Biochemist: How does a binder grip a site that offers mostly greasy side chains and bare backbone, with positive charges around the rim?

Structural biologist: That is the problem on this target, a ketosteroid isomerase-like protein from Longispora. Every structure we discuss, and every gain or loss in binding, is computed rather than measured.

Biochemist: The target reads: MSDILETIDTLYAALDARDGDAMAACYHPEARFRDPLFDLRGAEIGAMWRMLTSRSEDLRAEVSDIRVTGDTKALAHWTARYTFGQRPVVNEVRAAYRFADDARIIDHVDAFDLTYWAGQALGGIPALVTRMPGGAGLLRRKVRRQLDAHMAQSGE

The starting 90-residue minibinder reads: MKLSLEEKIKILKKMEKIDDLEEAAKLLKEFLADSDEDDEESEGFKMFYELLKSYLKEGNLTKEERKERMKPLKEFAKKMAKKYEKEEKQ

Computed backbone of the complex, before any changes:
Amino acid sequence: MSDILETIDTLYAALDARDGDAMAACYHPEARFRDPLFDLRGAEIGAMWRMLTSRSEDLRAEVSDIRVTGDTKALAHWTARYTFGQRPVVNEVRAAYRFADDARIIDHVDAFDLTYWAGQALGGIPALVTRMPGGAGLLRRKVRRQLDAHMAQSGE
Amino acid sequence: MKLSLEEKIKILKKMEKIDDLEEAAKLLKEFLADSDEDDEESEGFKMFYELLKSYLKEGNLTKEERKERMKPLKEFAKKMAKKYEKEEKQ
């Protein structure tokens, strides 16, 4: 019980410190992560966090409203504040977790408003695209390609 | 060859009135031939172009579906034409 709360606190302290390696260590090797932009498994999760944290100098994160909802399940809210290119972003995220026996995260689902995020991070035009048929899928494919390129260049 | 602001406005005005996906994609491609830049406007136009190409690949869209999918592009073209017209006067 308290171990899973420590895992959640550790994850967001690591994100706030932009420590992608420490974030990766919070996940079980067979974990799955899903949000509006990504659907990742295993080592891909750590690669995504390393990519995102290495590209930001000003990212700050804060977790709140942590609630244990079962023996191995929890919910939380977290906020990320960062600059994306020249654009300020505040992303408010609702998270759901399931934990392995060793308190590492084995299933992680984040939910946020993709159109609102796109408007902040990319501009009003990409936000409009995410509401069009196929638009969210287009954006998901673009970010997946960025992750694949990062993994190829980093040897992950 | 870099398009002048006036030429960009002209293309966007044509795009406001187009109901044909293939013609819209051609105009957007012409508009983007100028954009070696990594600015946010170029990225937005590139996303639109990629989306139009995916619609054309579907191959089985009805005329009504094509018309509905063109509405956001027309609104976008109108908005950007007004923005560039404002910049031209400054």

Where do they meet?

Structural biologist: Mainly along the binder's third and fourth helices. On the third, Met47, Phe48 and Leu51 cover the target's hydrophobic stretch around Val129 and Met132, Tyr55 hydrogen-bonds to the backbone of target Pro133, and Glu40 forms a salt bridge with target Arg87. On the fourth, Phe76 and Met80 meet target Ile125.

Biochemist: Which direction does binding move with p.Glu40Tyr + p.Met47Tyr + p.Phe48Trp?

Structural biologist: Steeply downward, in the prediction, and the candidate cannot be placed reliably. It removes the charge that pairs with target Arg87 and enlarges the side chains against target Val129. Crowding is plausible, but no single edit can be blamed.

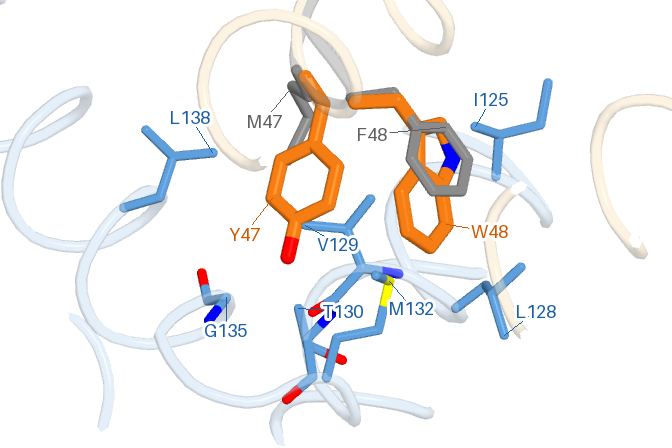
Binder p.Met47Tyr + p.Phe48Trp on the earlier pose near target Val129 and Met132, with old side chains gray, new ones orange and target residues blue. Each close-up shows one of several predicted models, with close polar atoms joined by dashes; the text counts only contacts that most of the models share.

Biochemist: How would p.Leu51Ala + p.Met80Tyr change engagement with the target?

Structural biologist: Predicted engagement weakens greatly, with no dependable pose. Leu51 lies over target Met132, Gly134 and Gly135. Glycines leave space for a partner to fill, and alanine is probably too short. Tyrosine might also fit poorly against target Ile125.

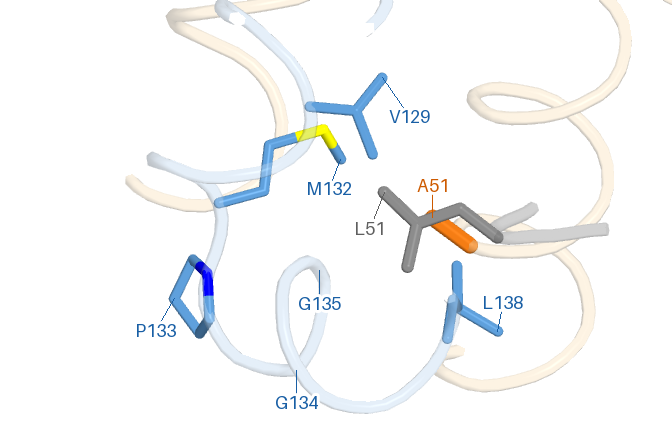
Binder p.Leu51Ala beside target Met132, Gly134 and Gly135.

Biochemist: Describe how p.Glu40Trp + p.Lys78Arg binds compared with the running best.

Structural biologist: More tightly, as modelled, so it becomes the running best. Trp40 trades the salt bridge for contact with target Leu122, Leu139 and Lys142. The binder resettles, and its Glu41 takes over target Arg87. Position 78 makes no lasting contact either way, so burial of the indole is the likelier cause, though it isn't isolated.

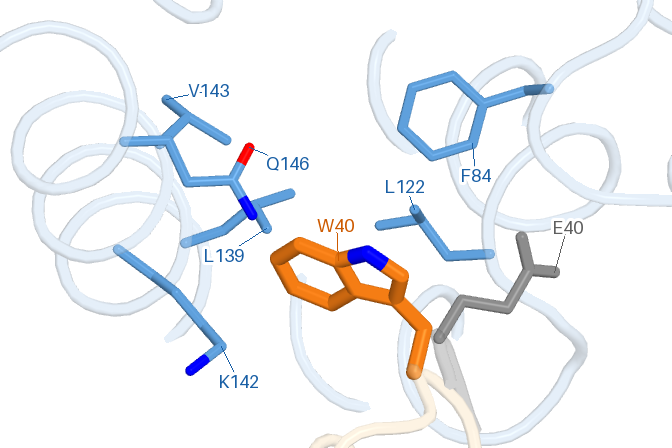
Binder p.Glu40Trp near target Leu122, Leu139 and Lys142, with the old binder laid onto the new pose.

Biochemist: Can you tell me whether p.Lys71Gly + p.Pro72Tyr damages the interface?

Structural biologist: No, predicted binding benefits, and both edits carry forward. In the running best, neither fourth-helix position holds the target. Tyr72 now rests against target Arg131, Met132 and Pro133 and hydrogen-bonds to the Arg131 backbone, while binder Glu75 pairs with that arginine. Gly71 stays out of contact. Replacing a proline may also suit the helix.

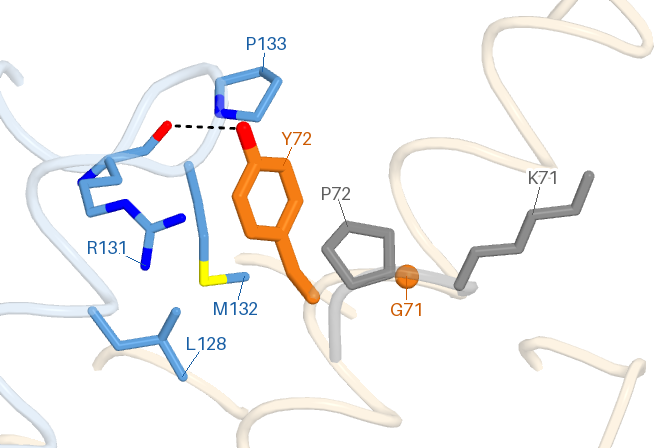
Binder p.Lys71Gly + p.Pro72Tyr near target Arg131, Met132 and Pro133, with the old binder laid onto the new pose.

Biochemist: What does p.Tyr72Asn + p.Glu75Trp do to binding?

Structural biologist: It sharply weakens computed binding. Asn72 loses the tyrosine's hold on the target. Trp75 still meets target Leu128 but cannot form a salt bridge with Arg131. The added ring apparently doesn't repay those losses.

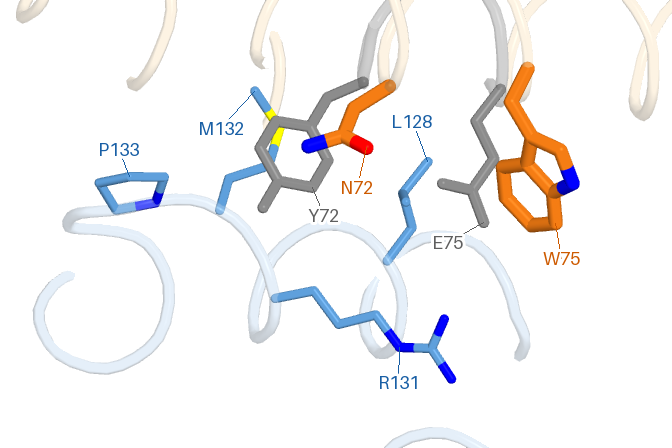
Binder p.Tyr72Asn + p.Glu75Trp beside target Leu128, Arg131 and Pro133.

Biochemist: Will the target be bound less tightly after p.Met47Lys + p.Leu51His?

Structural biologist: Yes, far less tightly by prediction, and no trustworthy arrangement emerges. Met47 and Leu51 cover hydrophobic ground, including target Val129, Met132 and Leu138. Burying charged or polar groups there would strip their water with little in return.

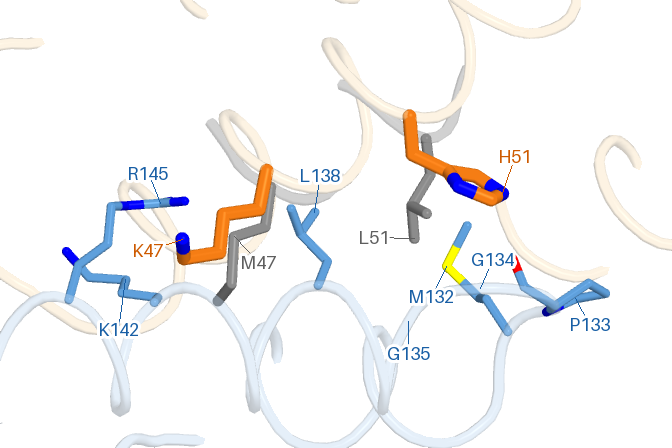
Binder p.Met47Lys + p.Leu51His on the earlier pose near target Met132, Leu138 and Lys142.

Biochemist: Which way does binding go with p.Glu41Asp + p.Tyr72Arg?

Structural biologist: Far down, computationally, with the placement uncertain. Glu41 reaches both target Arg87 and the backbone of Gly124 and Ile125. Aspartate keeps the charge but may fall short. Arg72 would also bring positive charge near target Arg131.

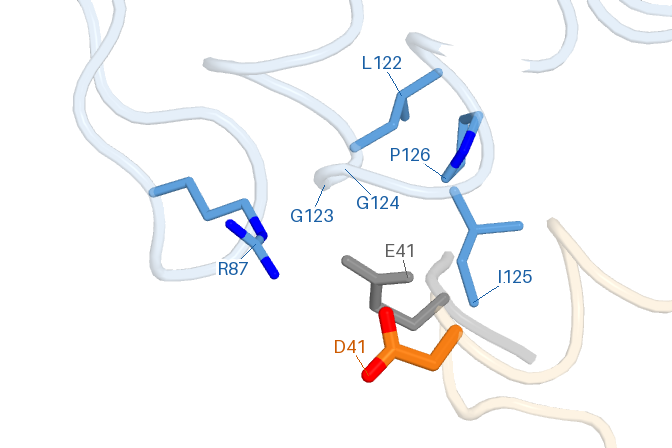
Binder p.Glu41Asp near target Arg87, Gly124 and Ile125.

Biochemist: How would p.Asp19Asn + p.Arg69His + p.Lys79Leu alter engagement?

Structural biologist: It strengthens predicted engagement, giving a new running best. Leu79 meets target Ile125 where lysine had no stable contact, a sensible hydrophobic match that may explain the gain. His69 leaves target Pro133 and only grazes Met132, and position 19, in a loop, stays off the interface. Tyr72 loses its hydrogen bond, so that bond seems dispensable.

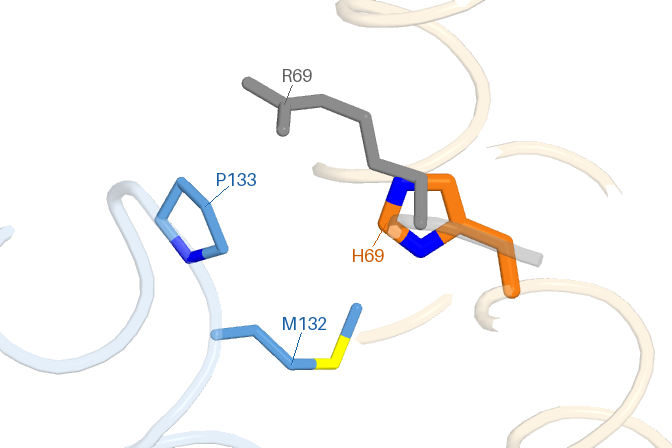
Binder p.Arg69His beside target Met132 and Pro133.

Biochemist: How does p.Glu41Thr + p.Phe45Ile + p.His69Trp bind relative to the running best?

Structural biologist: Much more weakly, in the model. The binder moves, with Thr41 and Ile45 meeting target Val129 and Trp69 meeting Pro133. But position 41 loses its hydrogen bonds to the target backbone, and Trp40 leaves target Leu122. New greasy contacts apparently don't replace those anchors.

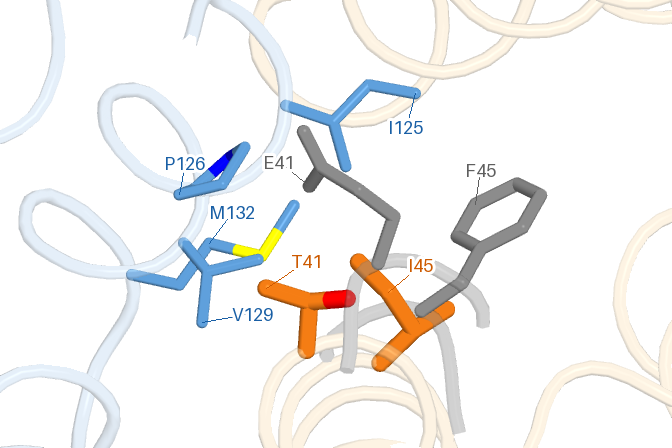
Binder p.Glu41Thr + p.Phe45Ile near target Pro126, Val129 and Met132, with the old binder laid onto the new pose.

Biochemist: Does p.Trp40Lys + p.Leu51Phe damage the interface?

Structural biologist: Yes, predicted binding suffers badly, and no convincing complex forms. Lysine would replace the ring against target Leu122 and Leu139 with a charge, at an already positive rim. Phenylalanine may be too bulky over the target's glycines.

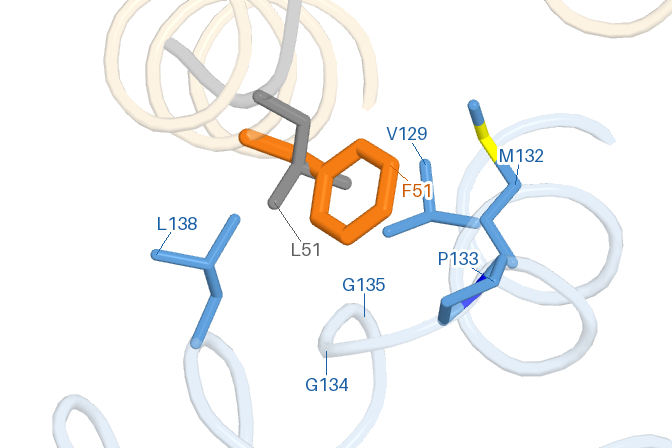
Binder p.Leu51Phe near target Met132, Gly134 and Gly135.

Biochemist: What does p.Glu41Met + p.Tyr55Glu do?

Structural biologist: It greatly weakens modelled binding. Met41 lies against target Ile125, Pro126 and Val129 but lacks the glutamate's backbone hydrogen bonds. Glu55 lets go of target Met132 and Pro133. The binder slides, plausibly because both ends of its third helix lose their tethers.

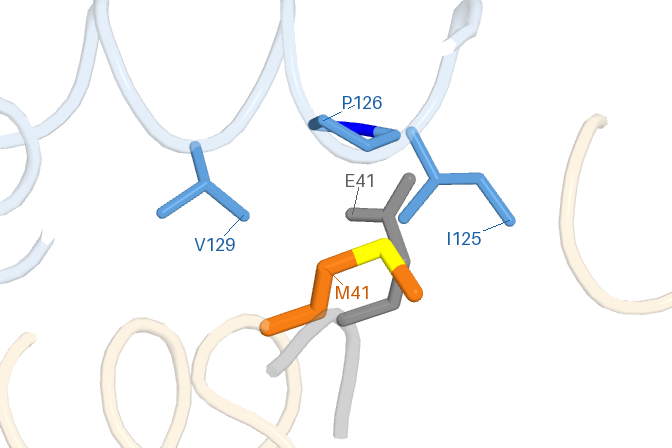
Binder p.Glu41Met near target Ile125, Pro126 and Val129, with the old binder laid onto the new pose.

Biochemist: Is the target held less tightly after p.Trp40Glu + p.Glu43Asp?

Structural biologist: Yes, the expected grip is much looser, and the pose is unresolved. Restoring Glu40 removes the indole from target Leu122 and Leu139, while shortening Glu43 may strain its salt bridge with target Lys142. Negative charge alone seems insufficient here.

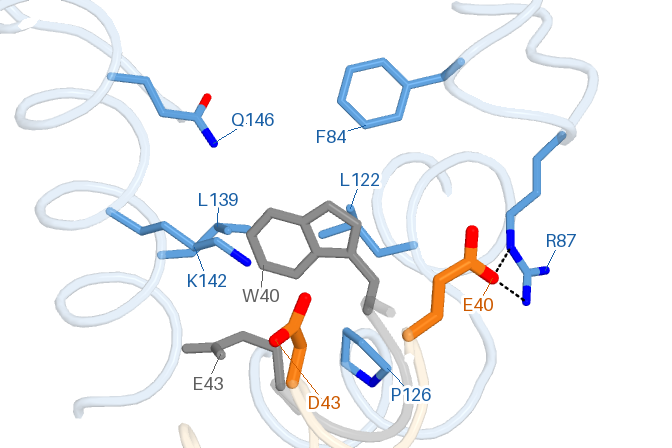
Binder p.Trp40Glu + p.Glu43Asp near target Leu122, Leu139 and Lys142.

Biochemist: Which direction does binding take with p.Glu41Trp + p.Phe48Ile + p.Tyr55Leu?

Structural biologist: Sharply downward, by prediction, without a credible placement. The edits remove the carboxylate at the backbone of target Gly124 and Ile125, the ring against Met132, and the hydroxyl at Pro133. Any of those could matter.

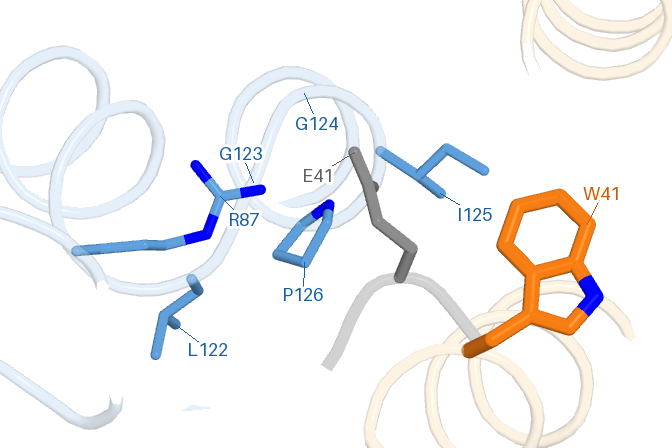
Binder p.Glu41Trp on the earlier pose near target Gly123, Gly124 and Ile125.

Biochemist: How would p.Met47Leu + p.Tyr55Phe + p.Met80Phe affect engagement?

Structural biologist: Predicted engagement weakens severely, leaving no reliable model of the complex. Conservative as they look, Phe55 cannot hydrogen-bond to target Pro133, and branched Leu47 may not thread between target Val129 and Leu139 as methionine does. Phe80 also adds bulk by target Ile125.

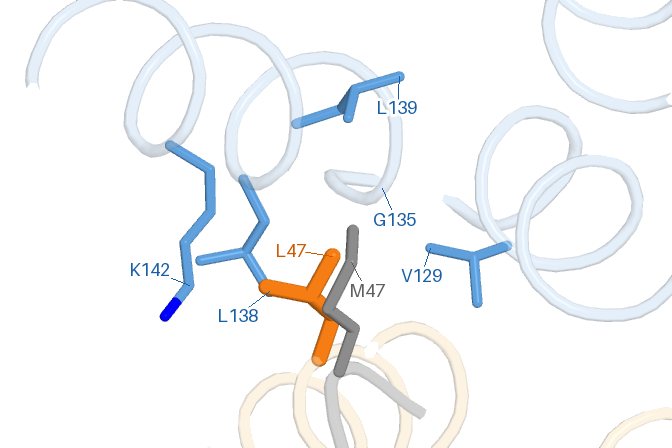
Binder p.Met47Leu among target Val129, Leu138 and Leu139.

Biochemist: Describe p.Leu51Ile + p.Glu75Asp against the running best.

Structural biologist: It binds far more weakly in the prediction. Ile51 keeps target Met132 and Leu138 but loses Gly134 and Gly135, and neighboring binder Tyr55 loses its packing against target Met132 and Pro133. Position 75 has no persistent contact before or after, so branching at position 51 is the likelier culprit.

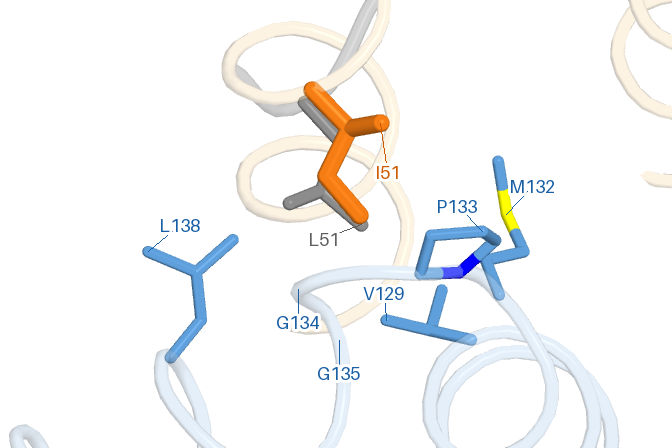
Binder p.Leu51Ile beside target Met132, Gly134, Gly135 and Leu138.

Biochemist: Can you say whether p.Phe45Ala + p.Ser54Glu harms the interface?

Structural biologist: No, it is predicted to help, and it becomes the running best. Position 45 only brushes target Ile125 with either side chain, and position 54 stays clear, so their own contacts don't explain it. Elsewhere, binder Phe48 and Glu75 gain target Leu128 and Tyr72 gains Pro133, while Phe76 loses Leu128 and Met80 loses Ile125. The helices may simply settle better.

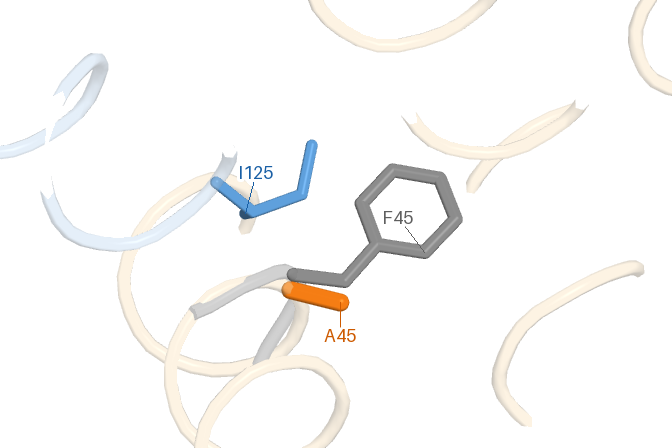
Binder p.Phe45Ala beside target Ile125.

Biochemist: What does p.Met47Tyr + p.Phe76Val do to binding?

Structural biologist: It weakens computed binding a great deal. Tyr47 retains target Val129, Leu138 and Lys142 but misses Leu139, and binder Tyr72 slips off target Pro133. Val76 keeps target Ile125 and adds Leu128. These modest changes hardly explain so large a fall, though a rigid ring may fit worse than methionine.

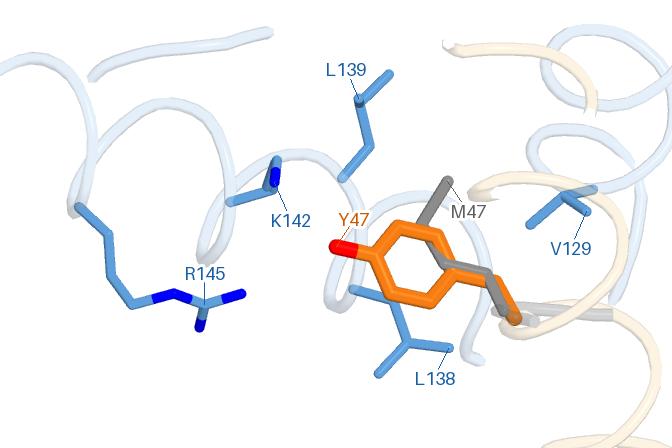
Binder p.Met47Tyr near target Val129, Leu138, Leu139 and Lys142.

Biochemist: Will the target be bound less tightly after p.Leu51Met + p.Tyr72Lys?

Structural biologist: Yes, less tightly as modelled, though the drop is not drastic. Met51 preserves most of leucine's contacts, exchanging target Gly134 for Val129. Lys72 still meets target Leu128 and Met132 but leaves Pro133 and sits close to Arg131, where like charges probably repel.

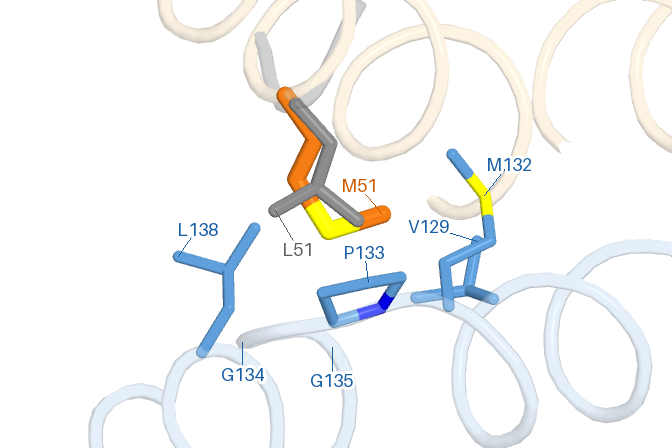
Binder p.Leu51Met near target Val129, Met132, Gly135 and Leu138.

Biochemist: Which design is best overall?

Structural biologist: The one carrying p.Asp19Asn + p.Glu40Trp + p.Phe45Ala + p.Ser54Glu + p.Arg69His + p.Lys71Gly + p.Pro72Tyr + p.Lys78Arg + p.Lys79Leu. It is predicted to bind far better than the start, with a confidently modelled interface.

Its sequence is: MKLSLEEKIKILKKMEKINDLEEAAKLLKEFLADSDEDDWESEGAKMFYELLKEYLKEGNLTKEERKEHMGYLKEFARLMAKKYEKEEKQ

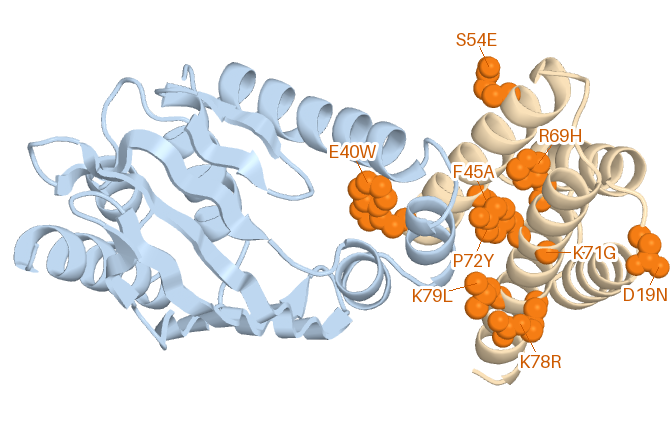
The final complex, with the target pale blue, the binder pale orange and side chains that differ from the start as orange spheres.

Biochemist: So what does this target want from a binder?

Structural biologist: The predictions favor a closely fitted hydrophobic center with polar anchors at its edges. On the binder's third helix, that means flexible Met47 by target Val129 and Leu139, aromatic Phe48 against Leu128 and Met132, and Leu51 over Gly134 and Gly135. At one end, Trp40 covers target Leu122, while Glu41 reaches Arg87 and the backbone of Gly124 and Ile125. At the other, Tyr55 offers its hydroxyl to the backbone of target Pro133.

On the fourth helix, they favor aromatic Tyr72 over target Met132 and Pro133, with hydrophobic Phe76 and Leu79 against Ile125. Around the rim, binder Glu43 and Glu75 pair with target Lys142 and Arg131.

Because the edits come in groups, each preference is an inference. Still, the predictions argue against polar groups in the center, reshaping positions 47 and 51, shortening the rim glutamates, giving up the backbone hydrogen bonds at 41 and 55, and placing positive charge beside the target's own.